User: The target is acyl carrier protein from Paenibacillus: MDPSQQIRELIIEVTKLEQDTPFSPDLPLSELGLHSMRVVELIVKLETAFDIEISDDVTVEDFQTLQHIISLVEGILNE
The starting antibody Fv is: VH: EVQLVESGGGLVQPGGSLRLSCAASEFPFSRSIMSWVRQAPGKGLEWVSVIVNKTMAYYADSVKGRFTISRDNSKNTLYLQMNSLRAEDTGVYYCARNDDGYFDYWGQGTLVTVSS VL: DIQMTQSPSSLSASVGDRVTITCQASQDILDDLNWYQQKPGKAPKLLIFDASNLYTGVPSRFSASGSGTDFTFTISSLQPEDIATYYCHQAYSVPQTFGQGTRLEIK

Modelled complex:
Amino acid sequence: MDPSQQIRELIIEVTKLEQDTPFSPDLPLSELGLHSMRVVELIVKLETAFDIEISDDVTVEDFQTLQHIISLVEGILNE
Amino acid sequence: EVQLVESGGGLVQPGGSLRLSCAASEFPFSRSIMSWVRQAPGKGLEWVSVIVNKTMAYYADSVKGRFTISRDNSKNTLYLQMNSLRAEDTGVYYCARNDDGYFDYWGQGTLVTVSS
Amino acid sequence: DIQMTQSPSSLSASVGDRVTITCQASQDILDDLNWYQQKPGKAPKLLIFDASNLYTGVPSRFSASGSGTDFTFTISSLQPEDIATYYCHQAYSVPQTFGQGTRLEIK
Repeated sequence: MDPSQQIRELIIEVTKLEQDTPFSPDLPLSELGLHSMRVVELIVKLETAFDIEISDDVTVEDFQTLQHIISLVEGILNE
Repeated sequence: EVQLVESGGGLVQPGGSLRLSCAASEFPFSRSIMSWVRQAPGKGLEWVSVIVNKTMAYYADSVKGRFTISRDNSKNTLYLQMNSLRAEDTGVYYCARNDDGYFDYWGQGTLVTVSS
Repeated sequence: DIQMTQSPSSLSASVGDRVTITCQASQDILDDLNWYQQKPGKAPKLLIFDASNLYTGVPSRFSASGSGTDFTFTISSLQPEDIATYYCHQAYSVPQTFGQGTRLEIK
């Protein structure tokens, strides 16, 4: 499956939106309700889905948009 | 069914240290967010700490710099290292699983008493 | 930090009564609010998650509603086994916080 589609689905899951809710890759995810603890939940779901470990040096900017999260995940996968 | 069993509580003098353990079973511990929640005698619940993965953790202001949450996924065990203990740290310490923003399973708790 | 204020701190009611407990957040927490029951000498037990969802196995006399800053928990017909302390809990941000609790007694 395309990583970007997987990540989109996980964002929809943690923000409790309807399945297939559309949003721009550049939309600030805080506008979808992705706040503090929901970011924590998303981190665990990303680690499980991609079999990766996300370190404690990630920043709020890494989770600002779908595109930022894609870049984070792809960066870890290419290490 | 999910089981969480805390241990390591006891009587300790102010300034002392204790290490609490929580043995977990019947769920995928390594992919679960885990928390410690405490309760002073006759008082309400107080969140203490959460561990997200092996490295990412957060703490209540009252314990920052003194307590360290950690996990050993190979042993399905959650830990709380408590240093520089104070009388106000006295209470029952619960280990809890943090399923999607709520604590669906709790251990029975272990009592920590900080007293001279 | 998000402060959670429960009301009342304690109450006494008769079997069969409707009981209402409220919880107010110091800022908007969407629906990231949970309710727990704690009986004396026992660990807390989840009743309601995400403001209004009844956790599996919880009797239907328990319900809750609200969003944003104002939340309500209701027992429609109080039973003797409902003697407990009830807590609200925000899971919107770290540090997570609980209300101070509402002690419920049967008269």
Where do they meet?

Model: Mainly along a target helix bearing Met37, Val40, Ile43 and Val44, with charged residues around them. The heavy chain covers the end near target Glu47, and the light chain faces target Lys16, His35 and Arg38. Numbering runs sequentially along each chain. All structures and changes in binding here come from computation, not measurement.

User: What does heavy Arg31→Lys / heavy Val52→Ile / light Asp31→Ser do?

Model: It ranks worse than the start, which remains the template, the best design so far. In CDR-H2, the larger Ile52 reaches target Ile43, but salt bridges from heavy Arg31 to target Asp51 and light Asp31 to target Arg38 disappear, perhaps outweighing that gain.

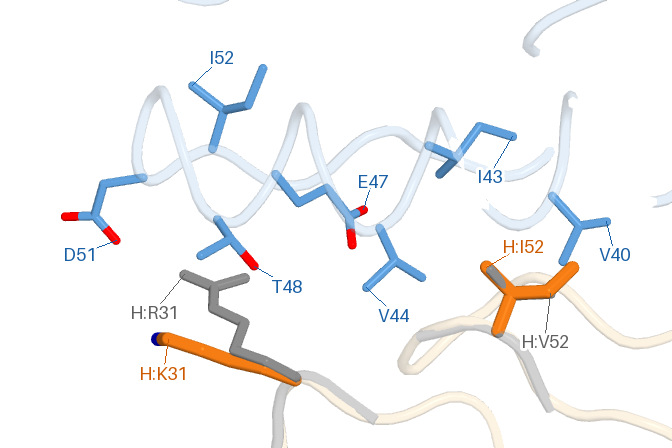
Heavy Arg31→Lys / Val52→Ile near target Ile43 and Asp51, with old side chains gray, new ones orange and target residues blue. Throughout, dashed lines are the polar contacts of just the one model drawn; the text follows the consensus of the predictions, so the two can differ.

User: And heavy Ile33→Tyr / light Val94→Trp?

Model: Predicted affinity is far lower. Heavy Ile33 rests against target Val40, Glu41 and Val44, and light Val94 against target Met37. The variant cannot be placed reliably, so crowding by the aromatic rings is only a guess.

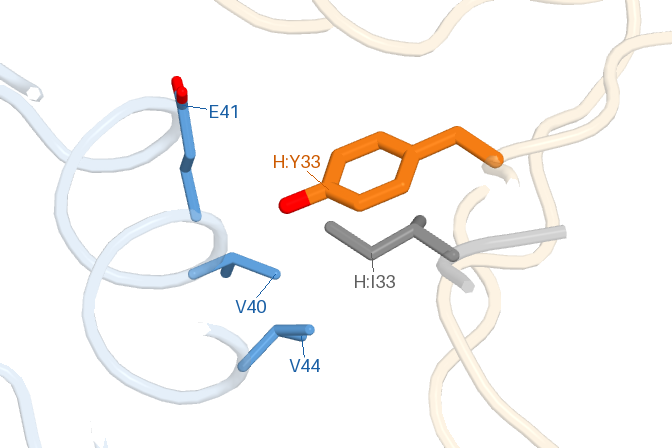
Heavy Ile33→Tyr beside target Val40, Glu41 and Val44.

User: What about heavy Asn53→Tyr?

Model: This mutation is expected to hurt badly. The asparagine, in CDR-H2, hydrogen-bonds to target Glu47 and the backbone of target Ile54. Tyrosine probably cannot reproduce that compact arrangement, though its modelled placement is uncertain.

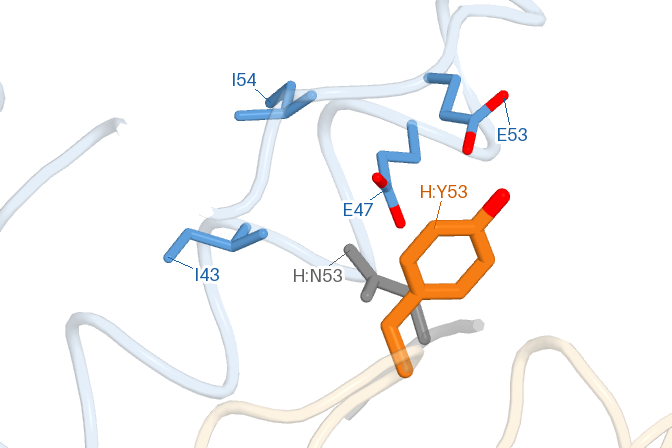
Heavy Asn53→Tyr near target Glu47 and Ile54.

User: Light Tyr92→Pro?

Model: It ranks worse. Proline keeps this CDR-L3 position's backbone hydrogen bond to target Met37 but gives up packing and hydrogen bonding with target His35, the likely cost.

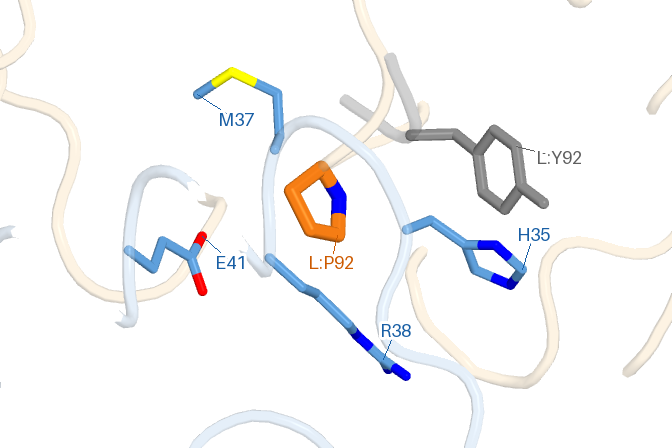
Light Tyr92→Pro beside target His35 and Met37.

User: Next door, light Ser93→Pro?

Model: Predicted affinity is lower. Both residues only graze target Ser36 and Met37, but light Gln96 loses contact with that methionine, suggesting that proline's rigid backbone disturbs the loop.

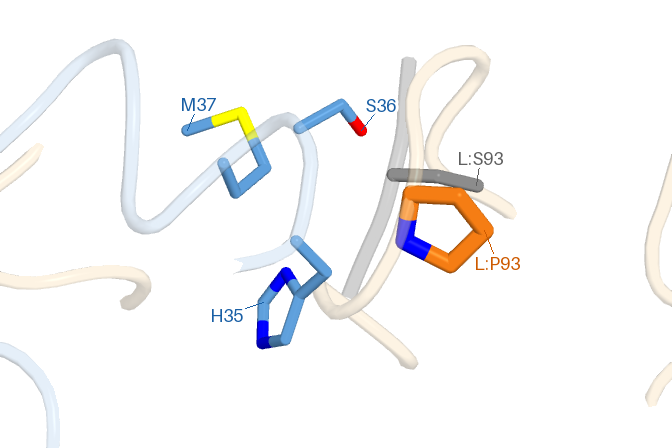
Light Ser93→Pro near target Ser36 and Met37.

User: And light Ser93→Tyr?

Model: This step ranks better and becomes the template. The ring lies against target His35, while neighbouring light Tyr92 gains packing with target Arg38 and a hydrogen bond to the target's Gly33 backbone. Fuller coverage of this edge may explain the gain.

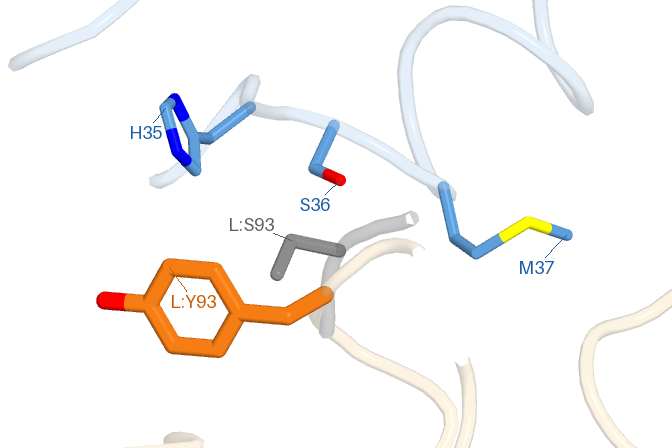
Light Ser93→Tyr beside target His35.

User: How does heavy Asn53→Asp / heavy Asp100→Glu fare?

Model: It ranks far worse. Heavy Glu100 preserves the salt bridge to target Lys45, whereas heavy Asp53 loses the amide's hydrogen bonds and puts negative charge near target Glu47 and Glu53. Repulsion is plausible, although the mutations are not separated.

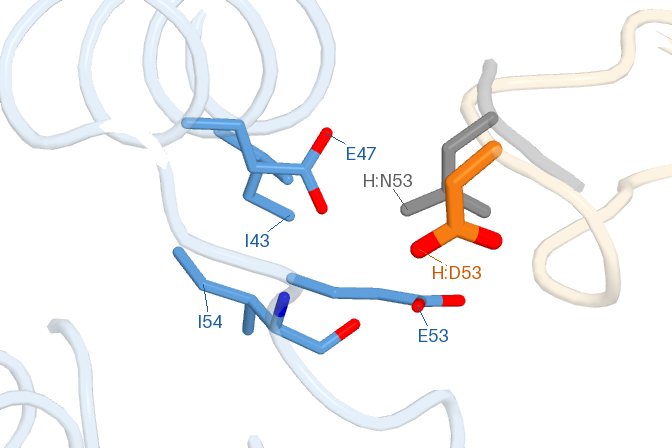
Heavy Asn53→Asp near target Glu47 and Glu53.

User: What about light Tyr93→Ser / light Pro95→Leu?

Model: Predicted affinity is higher, making this the template. Restoring serine surrenders the contacts tyrosine brought, but light Val94 now nestles against target Ser36 and Val40. Light Leu95 is the only difference from the start, so it earns the credit. It makes no lasting target contact and may work by letting CDR-L3 settle differently.

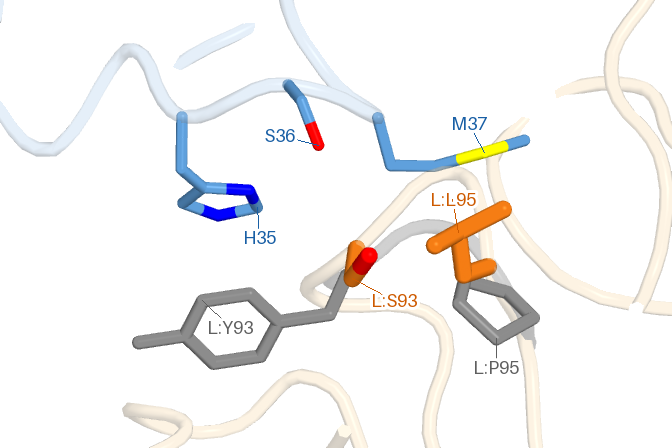
Light Tyr93→Ser / Pro95→Leu with target His35, Ser36 and Met37.

User: Heavy Ile33→Trp / light Asp32→Glu?

Model: The pair is expected to hurt greatly. The antibody shifts: heavy Trp33 meets target Met37 instead of Val44, and heavy Asn53 loses its bond to the target's Ile54 backbone. Light Glu32 keeps target Arg38 and gains His35 but loses Lys16. The larger side chains may displace the interface.

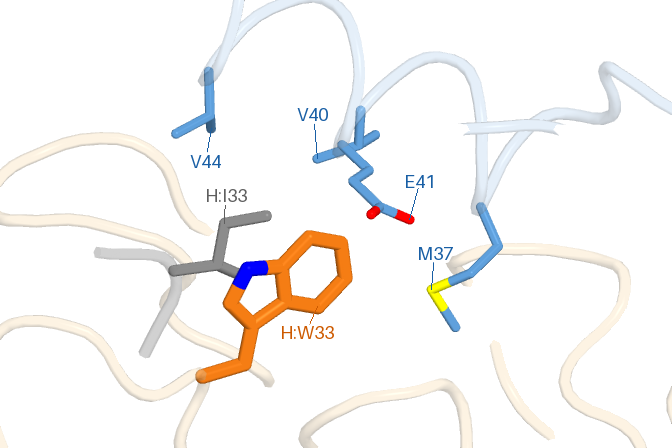
Heavy Ile33→Trp among target Met37, Val40 and Val44.

User: Heavy Asp99→Tyr?

Model: The ranking is essentially unchanged, and the template stays. Neither residue at this CDR-H3 position consistently reaches the target, though light Asp50 loses its packing against target Lys16.

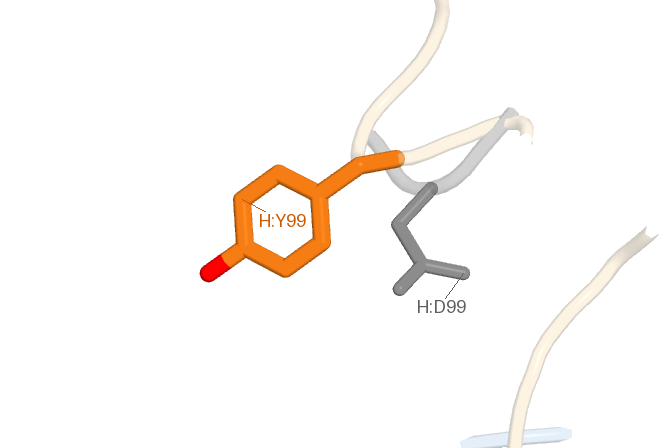
Heavy Asp99→Tyr, with no target residue close enough to draw.

User: What of heavy Arg31→Phe / heavy Asn53→Leu / light Tyr92→His?

Model: Predicted affinity is much lower. Light His92 keeps tyrosine's contacts, but heavy Phe31 cannot form the salt bridge to target Asp51. Heavy Leu53 trades hydrogen bonds for packing along target Ile43, Val44 and Glu47. Nonpolar contact seems a poor substitute here, though no single mutation can be blamed.

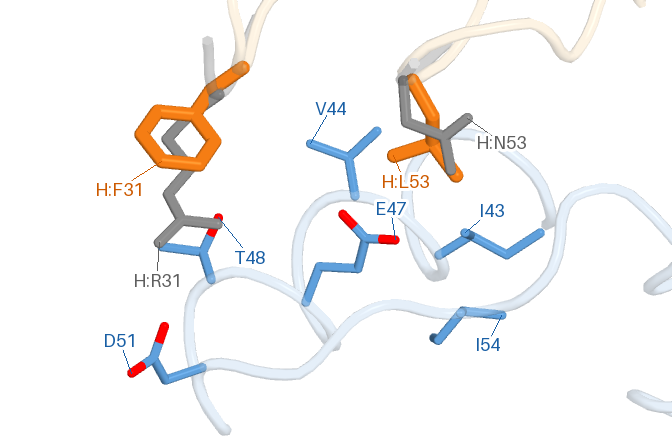
Heavy Asn53→Leu / Arg31→Phe near target Val44, Glu47 and Asp51.

User: And heavy Asn53→His alone?

Model: It ranks worse. Histidine still bonds to the target's Ile54 backbone but loses Glu47, and heavy Lys54 loses its salt bridge to target Glu53. Satisfying only part of this polar site appears insufficient.

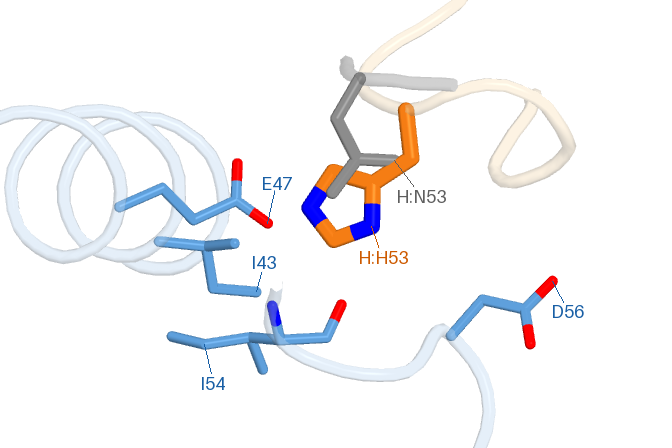
Heavy Asn53→His beside target Glu47 and Ile54.

User: Heavy Arg31→Lys / heavy Tyr102→Arg / light Leu30→Asp?

Model: Predicted affinity hardly moves, so nothing carries forward. Heavy position 102 and light position 30 have little target contact before or after. Salt bridges from heavy Arg31 to target Asp51 and heavy Asp100 to target Lys45 vanish, suggesting they are dispensable.

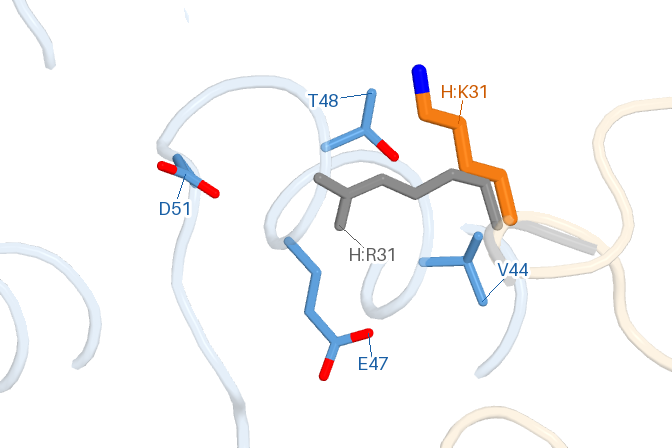
Heavy Arg31→Lys near target Thr48 and Asp51.

User: Heavy Lys54→Thr / heavy Met56→Ile / light Leu30→Asp?

Model: This step ranks about level, leaving the template in place. Heavy Thr54 replaces the salt bridge to target Glu53 with a hydrogen bond, heavy Ile56 adds contact with target Ser55, and light Asp30 only brushes target His35. Gains and losses may cancel.

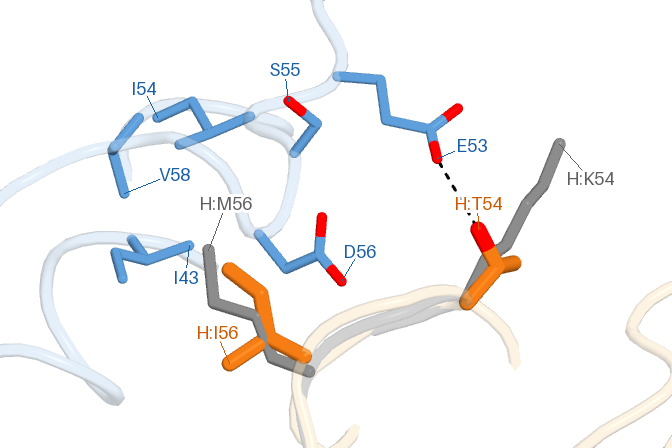
Heavy Met56→Ile / Lys54→Thr along target Glu53, Ile54 and Ser55.

User: How about heavy Arg31→Lys / heavy Thr55→Lys / light Tyr92→Ser?

Model: It is expected to make little difference and is not kept. Heavy Lys31 lacks the bridge to target Asp51, and heavy Lys55 has less contact with target Asp56. Light Ser92 retains both the packing with target His35 and the backbone bond to Met37, so a ring seems optional there.

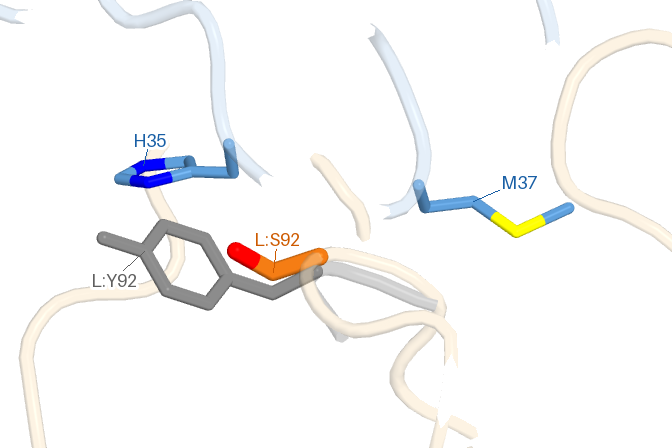
Light Tyr92→Ser beside target His35 and Met37.

User: Heavy Met56→Ile / heavy Asp99→Tyr / light Asp32→Ala?

Model: Together they rank better and become the template. Branched heavy Ile56 keeps methionine's contacts with target Ile43, Ile54 and Asp56 and adds Ser55. Heavy Tyr99 just skims target Glu41, while light Ala32 gives up salt bridges to target Lys16 and Arg38. Both heavy mutations appear in earlier neutral steps, and the contacts do not clearly explain this gain.

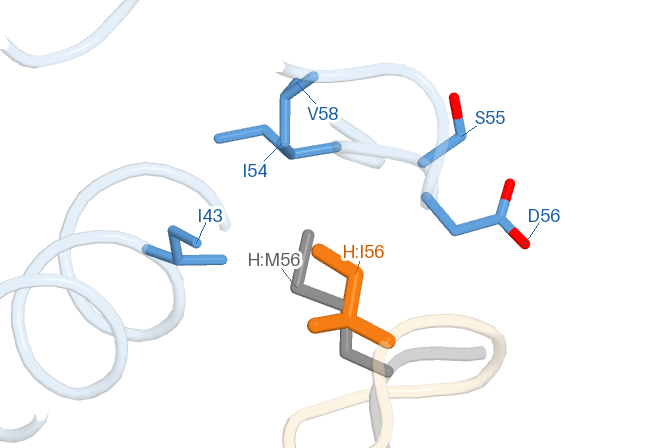
Heavy Met56→Ile near target Ile43, Ile54, Ser55 and Asp56.

User: Heavy Asn53→Asp / heavy Tyr58→Leu / heavy Asp100→Gly?

Model: Predicted affinity is far lower. In the template, heavy Tyr58 leans on target Val40, and the heavy Asp100 backbone bonds to target Glu41. No dependable arrangement emerges for the variant, but an acid at heavy position 53 may again be repelled by target Glu47.

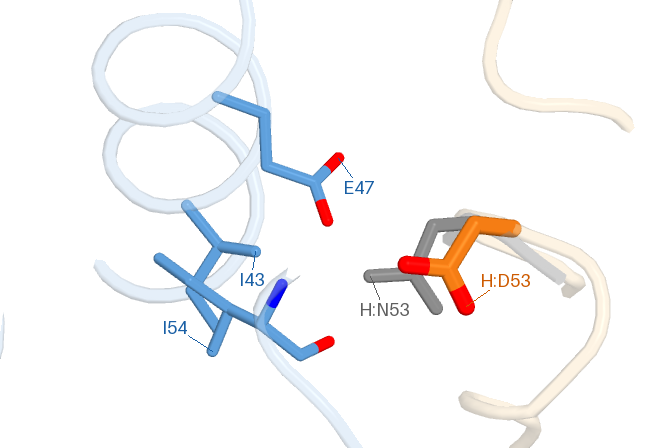
Heavy Asn53→Asp, laid onto the template's pose, near target Glu47 and Ile54.

User: Heavy Ile33→Arg / light Tyr92→Asn?

Model: It ranks much worse. Heavy Arg33 loses contact with target Glu41 and brings a charged side chain against target Val40 and Val44, probably a poor match. Light Asn92 still touches target His35 but loses the backbone hydrogen bond to it, which may also contribute.

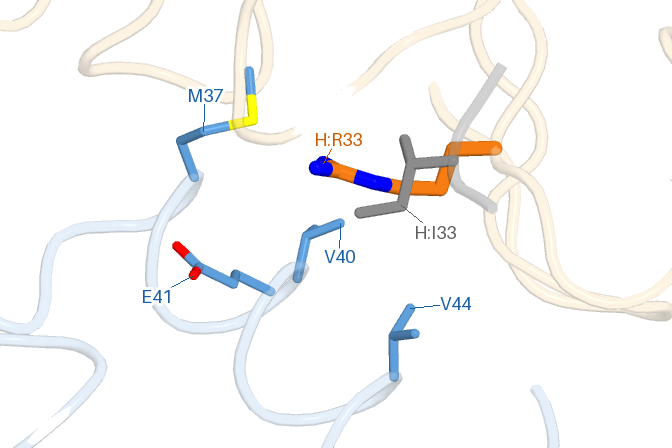
Heavy Ile33→Arg beside target Val40, Glu41 and Val44.

User: Which design comes out best overall?

Model: The one carrying heavy Met56→Ile / heavy Asp99→Tyr / light Asp32→Ala / light Pro95→Leu. It ranks far better than the start, with a confidently predicted interface.
Its sequence is: VH: EVQLVESGGGLVQPGGSLRLSCAASEFPFSRSIMSWVRQAPGKGLEWVSVIVNKTIAYYADSVKGRFTISRDNSKNTLYLQMNSLRAEDTGVYYCARNYDGYFDYWGQGTLVTVSS VL: DIQMTQSPSSLSASVGDRVTITCQASQDILDALNWYQQKPGKAPKLLIFDASNLYTGVPSRFSASGSGTDFTFTISSLQPEDIATYYCHQAYSVLQTFGQGTRLEIK

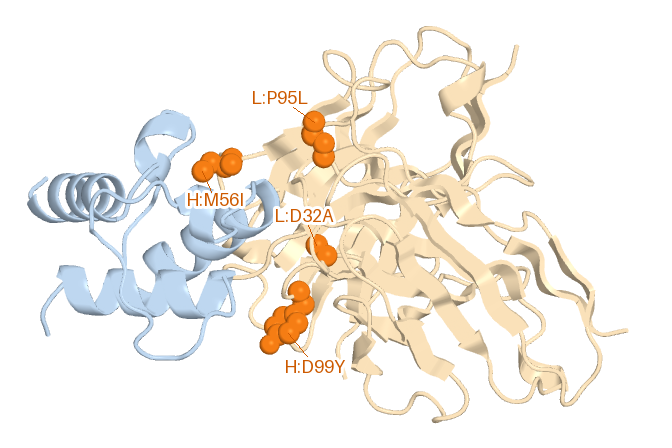
The final complex, with the target pale blue, the antibody pale orange and side chains that differ from the start as orange spheres.

User: What does this target want from a binder?

Model: The predictions favor compact nonpolar side chains over the target helix: heavy Ile33 on target Val40 and Val44, light Val94 on target Val40, and heavy Ile56 beside target Ile43. The clearest polar preference is heavy Asn53, whose small neutral amide links target Glu47 and the Ile54 backbone.

In CDR-L3, they favor a residue at position 92 that touches target His35 while its backbone bonds to target Met37, and leucine over proline at position 95. Several peripheral salt bridges appear expendable. The predictions argue against replacing heavy Asn53, against proline at light 92 or 93, and, though only from combined mutations, against bulky or charged residues at heavy 33.